The starting design is a 64-residue helical minibinder directed at phosphoglycerate mutase from Paenibacillus elgii.

Target sequence: MQTIYLIRHAQATGQGPDAALTPQGEVQAAILADLLHAFPVDAVVSSPYLRAMQTIRPLAQRAGLSVTTDDRLQERVLSTLDLPNWRDLLKRSFEEPDWSAEGGESGRTAMNRGVSVLRDILRTEGQRHIAVVTHGNLMTLMLQAFDSSFGYDRWERLANPDVYRLLFDQGQFQRLDRLEMTQSP

Starting binder: MTPVERVFASFSEEELLKLFAELYAGFRKMGMSEAVARRHINRLVEEAGRVSGNPNLKFDFSKH

Here is the predicted structure of the unmutated complex.
């Protein structure tokens, strides 16, 4: 059985590939490492965007793990244009998987590239608890591939950071849940 | 010095209290119960008090 921890990066200063975490985001990344320490994470794959790498760096350093980057984990490109109605377009994109705004990716295209990373991870021997760090829009699409209730409303409710746990048995999806931050252990 | 310690050392008390308020709200949005979120914030307040040389630093949860 393999577990994937799908992680949205902590609070960041912007959307560009070089936008760093805020001071709040740095503290959030440290807390995330404390929370995930309860789980035997043995591999880390991240979006190459600075904010994603910074989010997982405390966990990776504590666990003695290198961070592998994968370009397929970059944020979903909704449009190449700066559109004032982008929230309406984003909502539409979750409902119409083959539709895309100008210069952007359809939801299906983005979903497929994100899920292809998970598929490759599941075929890697010796990895049982894998942290996968990405962005809010792509994370929602990847979750939607396994649970159709994920769409605009669930995207809007995501936190920075946020963690969903996906369980697979012999490569077959079993269940997902939002990682509960309870009083244990 | 860790990155978190660097943040705490460079922030004024007012900035630290604002930071804790934002972190608390974020932890609650992540799905932490009030009790768990308060425990994490109290630990961070203690650490910030140590790093900033203000051992009496306190965070008032009643306003947040």
């Amino acid at each position: 059985m393999q577990t994937i921890y799908l992680i949205r990066h902590a609070q960041a200063t912007g959307q560009g590939p070089d936008a760093a975490l805020t001071p709040q985001g740095e503290v959030q990344a440290a807390i995330l490492a404390d929370l995930l320490h309860a789980f035997p994470v043995d591999a880390v794959v991240s979006s190459p965007y600075l904010r994603a790498m910074q989010t997982i760096r405390p966990l990776a350093q504590r666990a003695g793990l290198s961070v592998t980057t994968d370009d397929r984990l970059q944020e979903r490109v909704l449009s190449t244009l700066d559109l004032p109605n982008w929230r309406d377009l984003l909502k539409r994109s979750f409902e119409e998987p083959d539709w895309s705004a100008e210069g952007g990716e359809s939801g299906r295209t983005a979903m497929n590239r994100g899920v292809s990373v998970l598929r490759d991870i599941l075929r890697t021997e010796g990895q049982r608890h894998i942290a996968v760090v990405t962005h809010g829009n792509l994370m929602t699409l990847m979750l939607q591939a396994f649970d159709s209730s994920f769409g605009y409303d669930r995207w809007e409710r995501l936190a920075n950071p946020d963690v969903y746990r996906l369980l697979f048995d012999q490569g077959q999806f079993q269940r997902l849940d939002r990682l509960e931050m309870t009083q244990s252990p | 010095m860790t990155p978190v310690e660097r943040v705490f050392a460079s922030f004024s008390e007012e900035e630290l209290l604002k930071l804790f308020a934002e972190l608390y709200a974020g932890f609650r949005k992540m799905g932490m119960s009030e009790a768990v979120a308060r425990r994490h914030i109290n630990r961070l307040v203690e650490e910030a008090g140590r790093v900033s040389g203000n051992p009496n630093l306190k965070f008032d949860f009643s306003k947040h």

Side chains from the binder's three helices lie along the target helix running from Pro23 to Leu35. Binder Lys29, Met30, Met32 and Val36 reach a neighboring patch around target Leu158, Ala159, Arg178, Met181 and Thr182. All structures and effects of edits described here come from prediction, not measurement.

## Variant 1: V36I

Val36, in the binder's third helix, rests against target Thr182. With V36I, predicted binding stays put. Isoleucine keeps that contact and binder Val7 picks up target Val27, but the extra carbon appears to add little. Val36 stays.

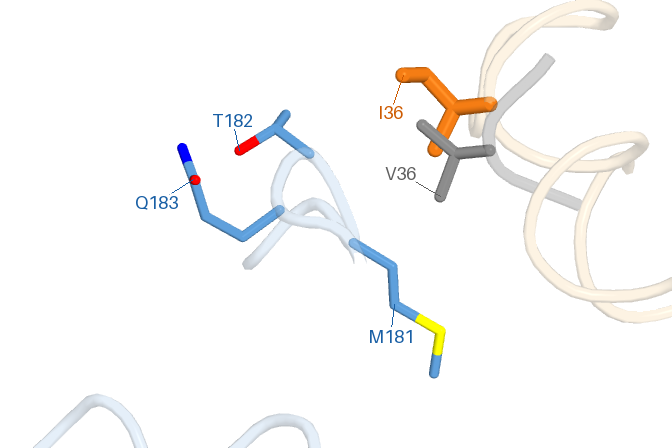
V36I near target Met181, Thr182 and Gln183, with the old side chain gray, the new one orange and target residues blue. These views use one predicted model apiece and draw its polar contacts as dashes; the text follows the consensus of the predictions, so the two can differ.

## Variant 2: L19Y

Leu19, in the binder's second helix, lies against target Gln24. The predicted verdict on L19Y is a severely impaired binder. No reliable pose emerges, perhaps because the large, rigid ring cannot fit where leucine does. Leu19 stays.

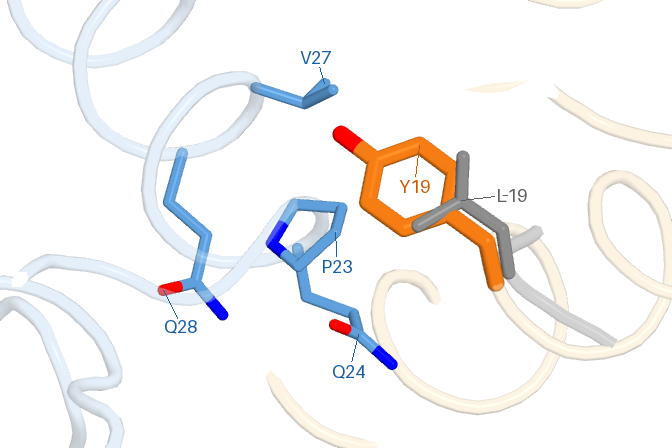
L19Y laid onto the earlier design's pose, with target Pro23, Gln24, Val27 and Gln28.

## Variant 3: L23F

Binder Leu23, one turn further along, contacts target Val27 and Gln28. Next to the best design so far, L23F is predicted to bind worse. Its placement becomes uncertain, which may mean an aromatic ring crowds the target helix. The edit is dropped.

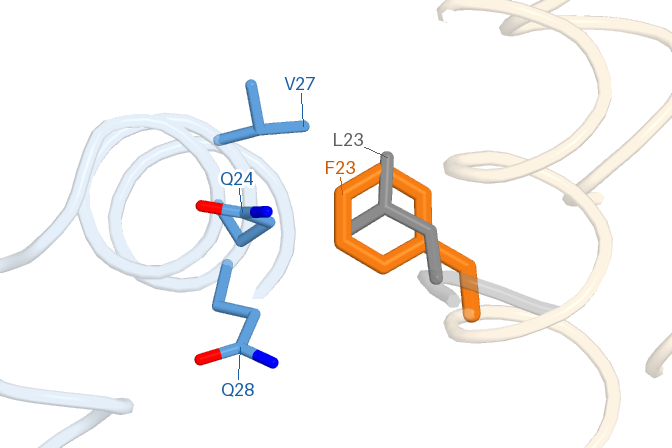
L23F beside target Gln24, Val27 and Gln28.

## Variant 4: F8D

Phe8, in the binder's first helix, only grazes target Val27. With F8D, predicted binding falls sharply, and the complex has no dependable pose. So faint a contact hardly explains this; the ring may instead support the binder's own hydrophobic packing, which a small charged residue cannot do. Phe8 stays.

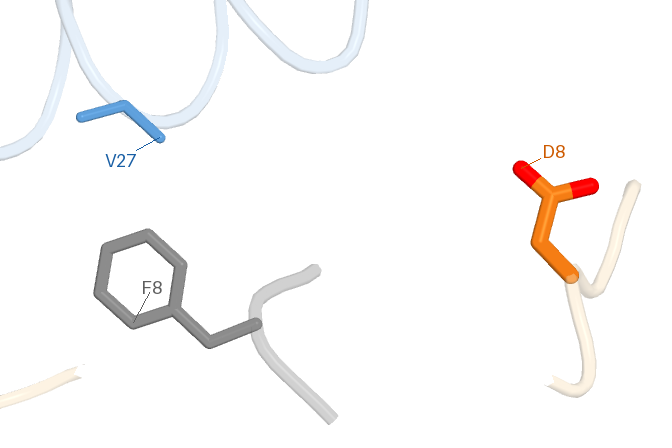
F8D laid onto the earlier design's pose, with target Val27.

## Variant 5: E22D

Glu22, in the binder's second helix, leans on target Gln24 and hydrogen-bonds to it. E22D comes out as an equivalent binder in the prediction. The shorter aspartate hardly reaches Gln24, suggesting that the hydrogen bond contributes little. Glu22 is retained.

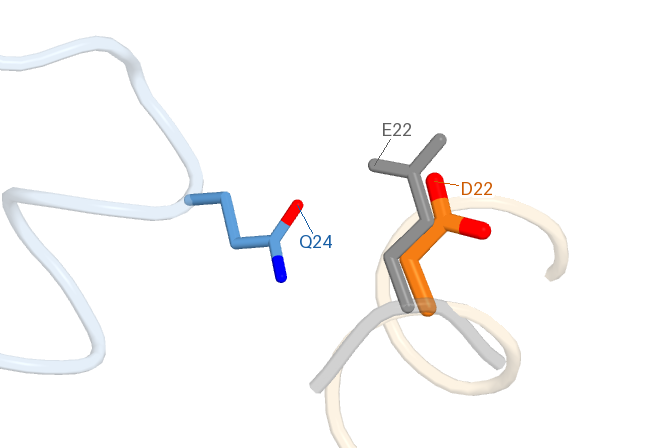
E22D beside target Gln24.

## Variant 6: F27V

Phe27, also in the binder's second helix, sits against target Ile31. F27V is expected to bind about as well as the best design so far. Valine still meets Ile31, though binder Leu23 loses target Gln28. A smaller hydrophobic group seems sufficient here, but Phe27 stays.

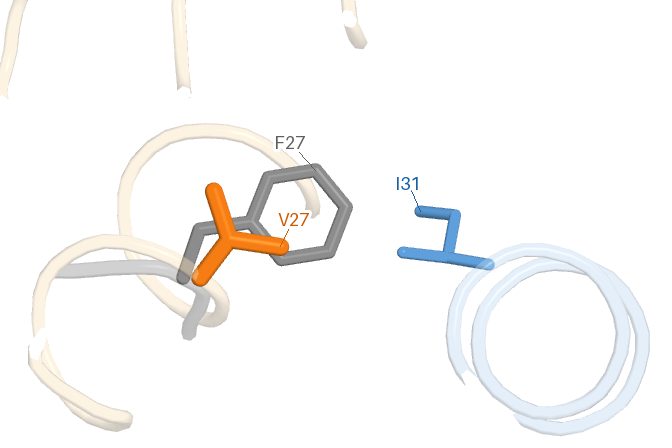
F27V beside target Ile31.

## Variant 7: K29I

Lys29, late in the binder's second helix, contacts target Ala159 and hydrogen-bonds to the Leu158 backbone, while its own backbone bonds to target Arg178. With K29I, predicted binding goes down, and no trustworthy pose is found. Isoleucine lacks both lysine's reach and its hydrogen-bonding tip, a plausible cause. The edit is discarded.

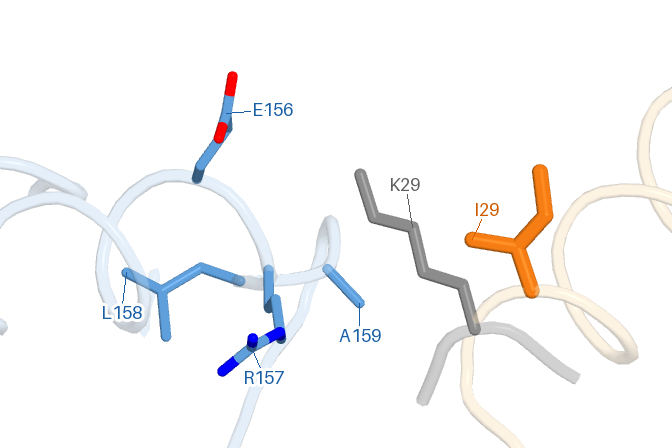
K29I near target Glu156, Arg157, Leu158 and Ala159.

## Variant 8: H40I

His40, in the binder's third helix, just brushes target Leu35. The predicted verdict on H40I is an improved binder. Ile40 settles against target Ile31, joining binder Phe27 and Leu44. A nonpolar side chain probably suits this greasy spot better than a polar imidazole. H40I becomes the best design so far.

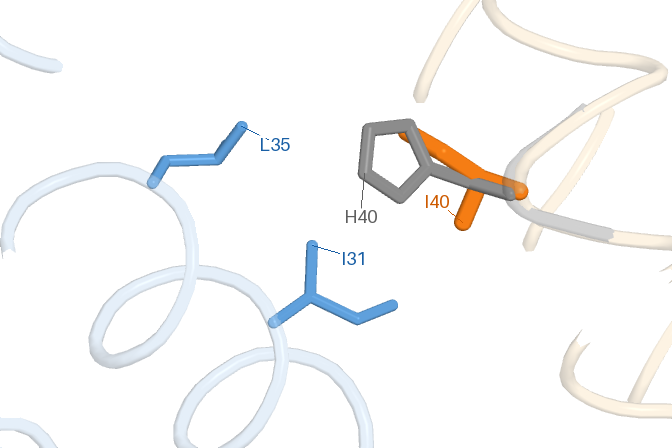
H40I beside target Ile31 and Leu35.

## Variant 9: L19I

Binder Leu19 still rests on target Gln24. Next to the H40I design, L19I is predicted to bind about equally well. Ile19 touches target Pro23, Gln24 and Val27, and the pose shifts: binder Pro3 meets target Ala30, Ala33 and Pro58, while binder Val4, Val7 and Phe27 lose contacts. Gains and losses may cancel, and unlike tyrosine, a leucine-sized residue seems to fit. Leu19 stays.

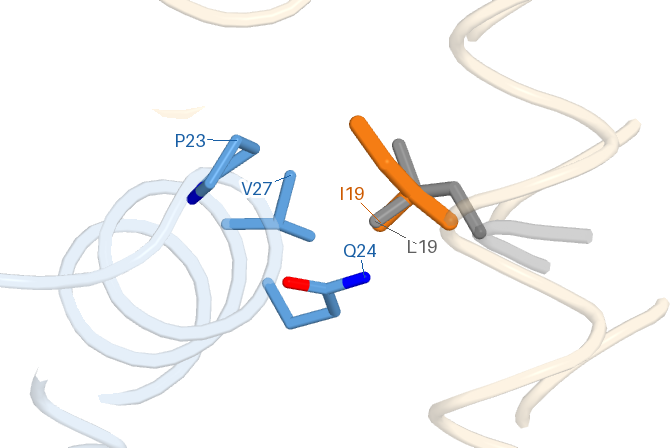
L19I beside target Pro23, Gln24 and Val27.

## Variant 10: K29R

In the H40I design, binder Lys29 only skims target Glu156, Arg157, Leu158 and Arg178. With K29R, predicted binding holds level. Arginine finds no lasting partner, binder Leu23 loses target Gln28, and the backbone of binder Met30 loses its bond to target Arg178. With lysine so loosely engaged, there may be little to give up. Lys29 stays.

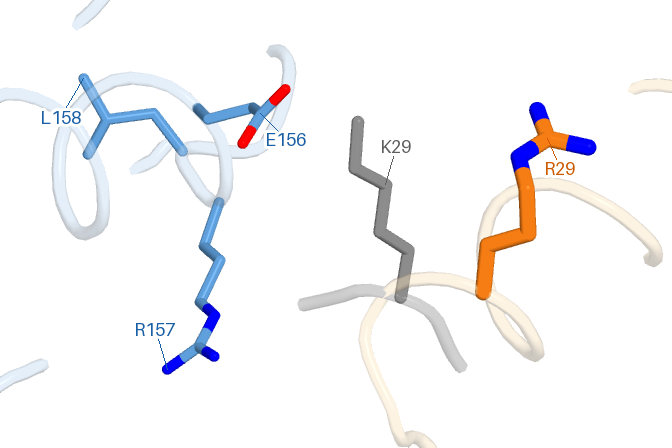
K29R near target Glu156, Arg157 and Leu158.

## Variant 11: K29H

This edit replaces the same loosely held binder lysine with histidine. The prediction again gives an equivalent binder. His29 makes no stable contact, and binder Leu23 slips off target Gln28. Another polar residue apparently serves in this background, but the edit is not kept.

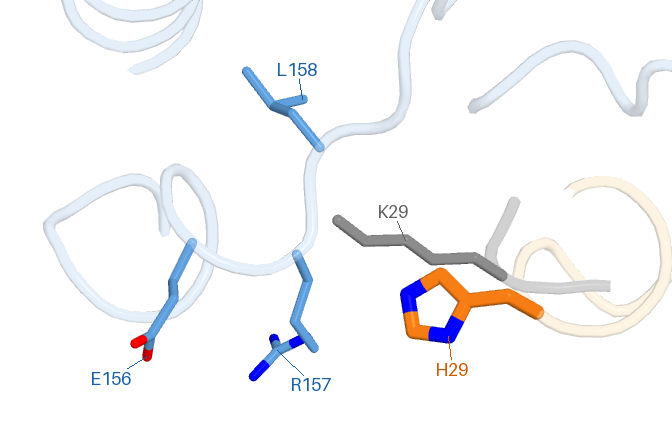
K29H near target Glu156, Arg157 and Leu158.

## Variant 12: F8L

Binder Phe8 remains at the fringe of target Val27. F8L is predicted to bind worse than the best design so far. Leu8 has no consistent target contact and the pose moves. Binder Val4 trades target Val27 for Ala30, and binder Val7 and Leu19 gain contacts, but binder Met30 and Met32 lose their links to target Arg178 and Met181, respectively. Together with F8D, this suggests that the ring's bulk helps position the helices. Phe8 stays.

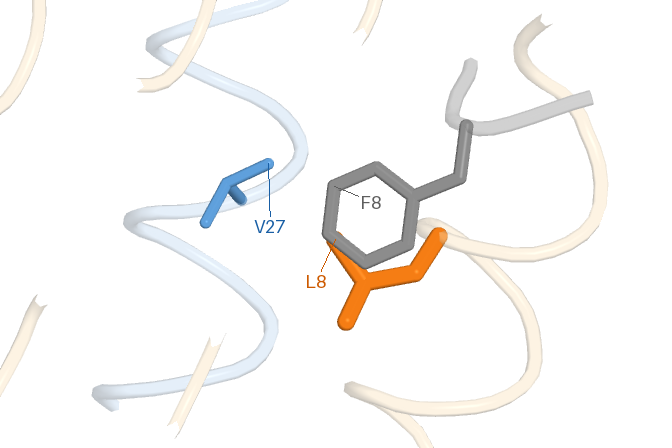
F8L near target Val27.

## Variant 13: S12N

Ser12, in the loop after the binder's first helix, has no regular contact with the target. With S12N, predicted binding goes up. Asn12 also stays clear of the target, while binder Arg39 and Ile40 gain contacts with target Ser184 and Pro185, respectively. Any effect is presumably indirect, perhaps through loop shape. S12N is carried forward alongside H40I.

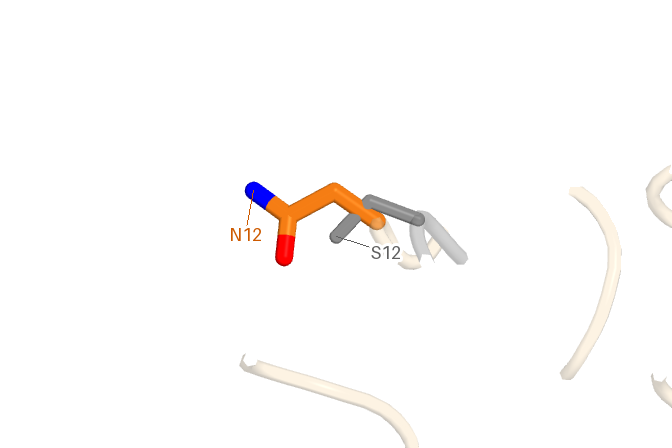
S12N, with no target residue close enough to be drawn.

## Variant 14: K29A

In the H40I+S12N design, binder Lys29 lies against target Arg157 and Ala159 and hydrogen-bonds to Leu158 and Arg178 as at the start. The predicted verdict on K29A is an impaired binder. Alanine holds none of these contacts, probably being too short and lacking a polar tip. The contacts with target Ser184 and Pro185 also vanish, though binder Pro3 gains target Glu26. Lys29 stays.

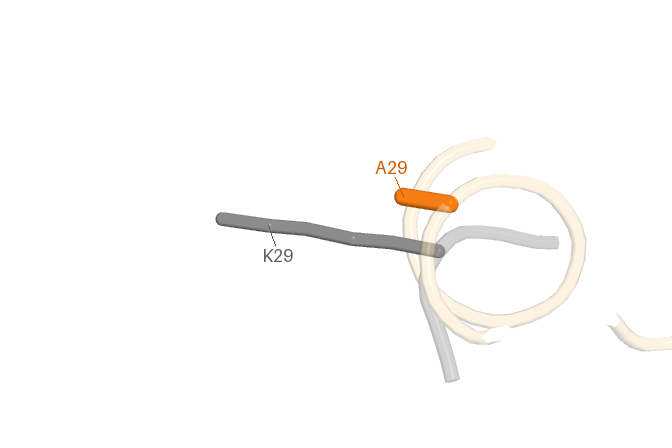
K29A with the old binder laid onto the new pose, and no target residue close enough to be drawn.

## Variant 15: F11M

Phe11, in the binder's first loop, rests on target Pro23. Next to the best design so far, F11M is predicted to bind far better. Methionine keeps the Pro23 contact; elsewhere binder Met30 gains target Pro161 and binder Ile40 leaves target Pro185. The flexible side chain may let the binder seat more comfortably, though these contacts do not explain so large a gain. F11M joins H40I+S12N.

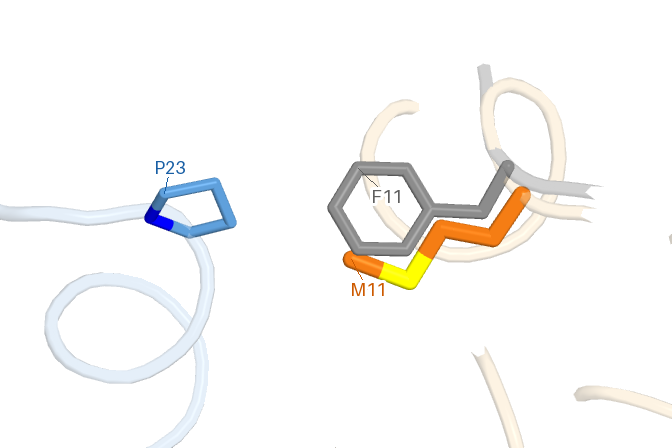
F11M beside target Pro23.

## Variant 16: K29A

In the design carrying Met11, binder Lys29 still engages target Arg157, Leu158, Ala159 and Arg178. With K29A, predicted binding drops steeply. Ala29 makes no persistent contact, binder Met30 moves from target Pro161 to Ala159, and binder Leu44 loses target Ile31. An engaged lysine seems to steady the wider interface. The edit is dropped.

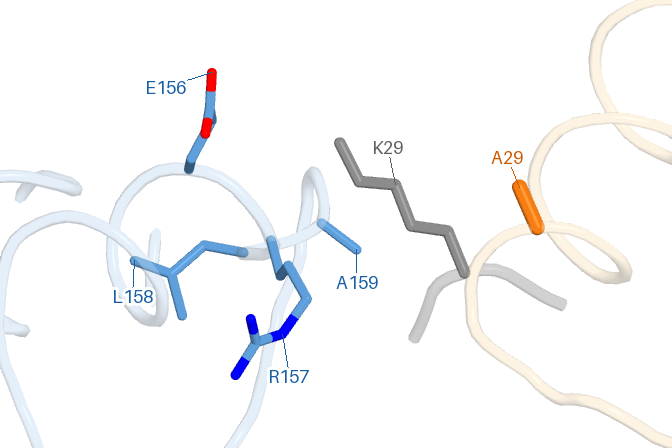
K29A near target Glu156, Arg157, Leu158 and Ala159.

## The resulting design

The best design overall is F11M+S12N+H40I. It is predicted to bind far better than the start, with a confidently modelled interface.

Final binder: MTPVERVFASMNEEELLKLFAELYAGFRKMGMSEAVARRIINRLVEEAGRVSGNPNLKFDFSKH

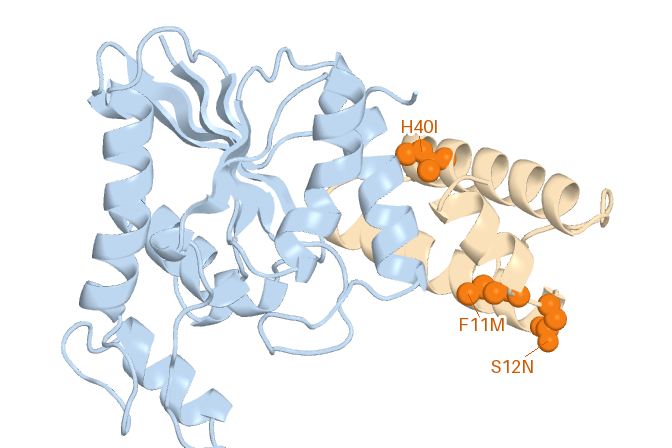
The whole final complex, with the target pale blue, the binder pale orange and the side chains that differ from the start as orange spheres.

## What this target wants

The predictions favor hydrophobic cover along the target's Pro23, Val27 and Ile31, supplied by binder Val4, Val7, Met11, Leu23, Phe27, Ile40 and Leu44. Methionine is preferred to phenylalanine at position 11, and isoleucine to histidine at 40, while position 27 tolerates valine. Binder positions 19 and 23, facing target Gln24 and Gln28, favor leucine-sized aliphatic side chains over the aromatics tried. Binder Arg43 forms a salt bridge with target Asp34, though its value is untested.

At the neighboring patch, the predictions favor lysine at binder position 29, reaching the target's Leu158 backbone. Alanine and isoleucine are best avoided there; arginine and histidine are tolerated in a design where the lysine is already loose. Binder Met30, Met32 and Val36 provide nonpolar packing on target Pro161, Met181 and Thr182.

Residues with little or no target contact matter too: the predictions favor asparagine over serine at binder position 12, and keeping Phe8 rather than shrinking it or giving it a charge.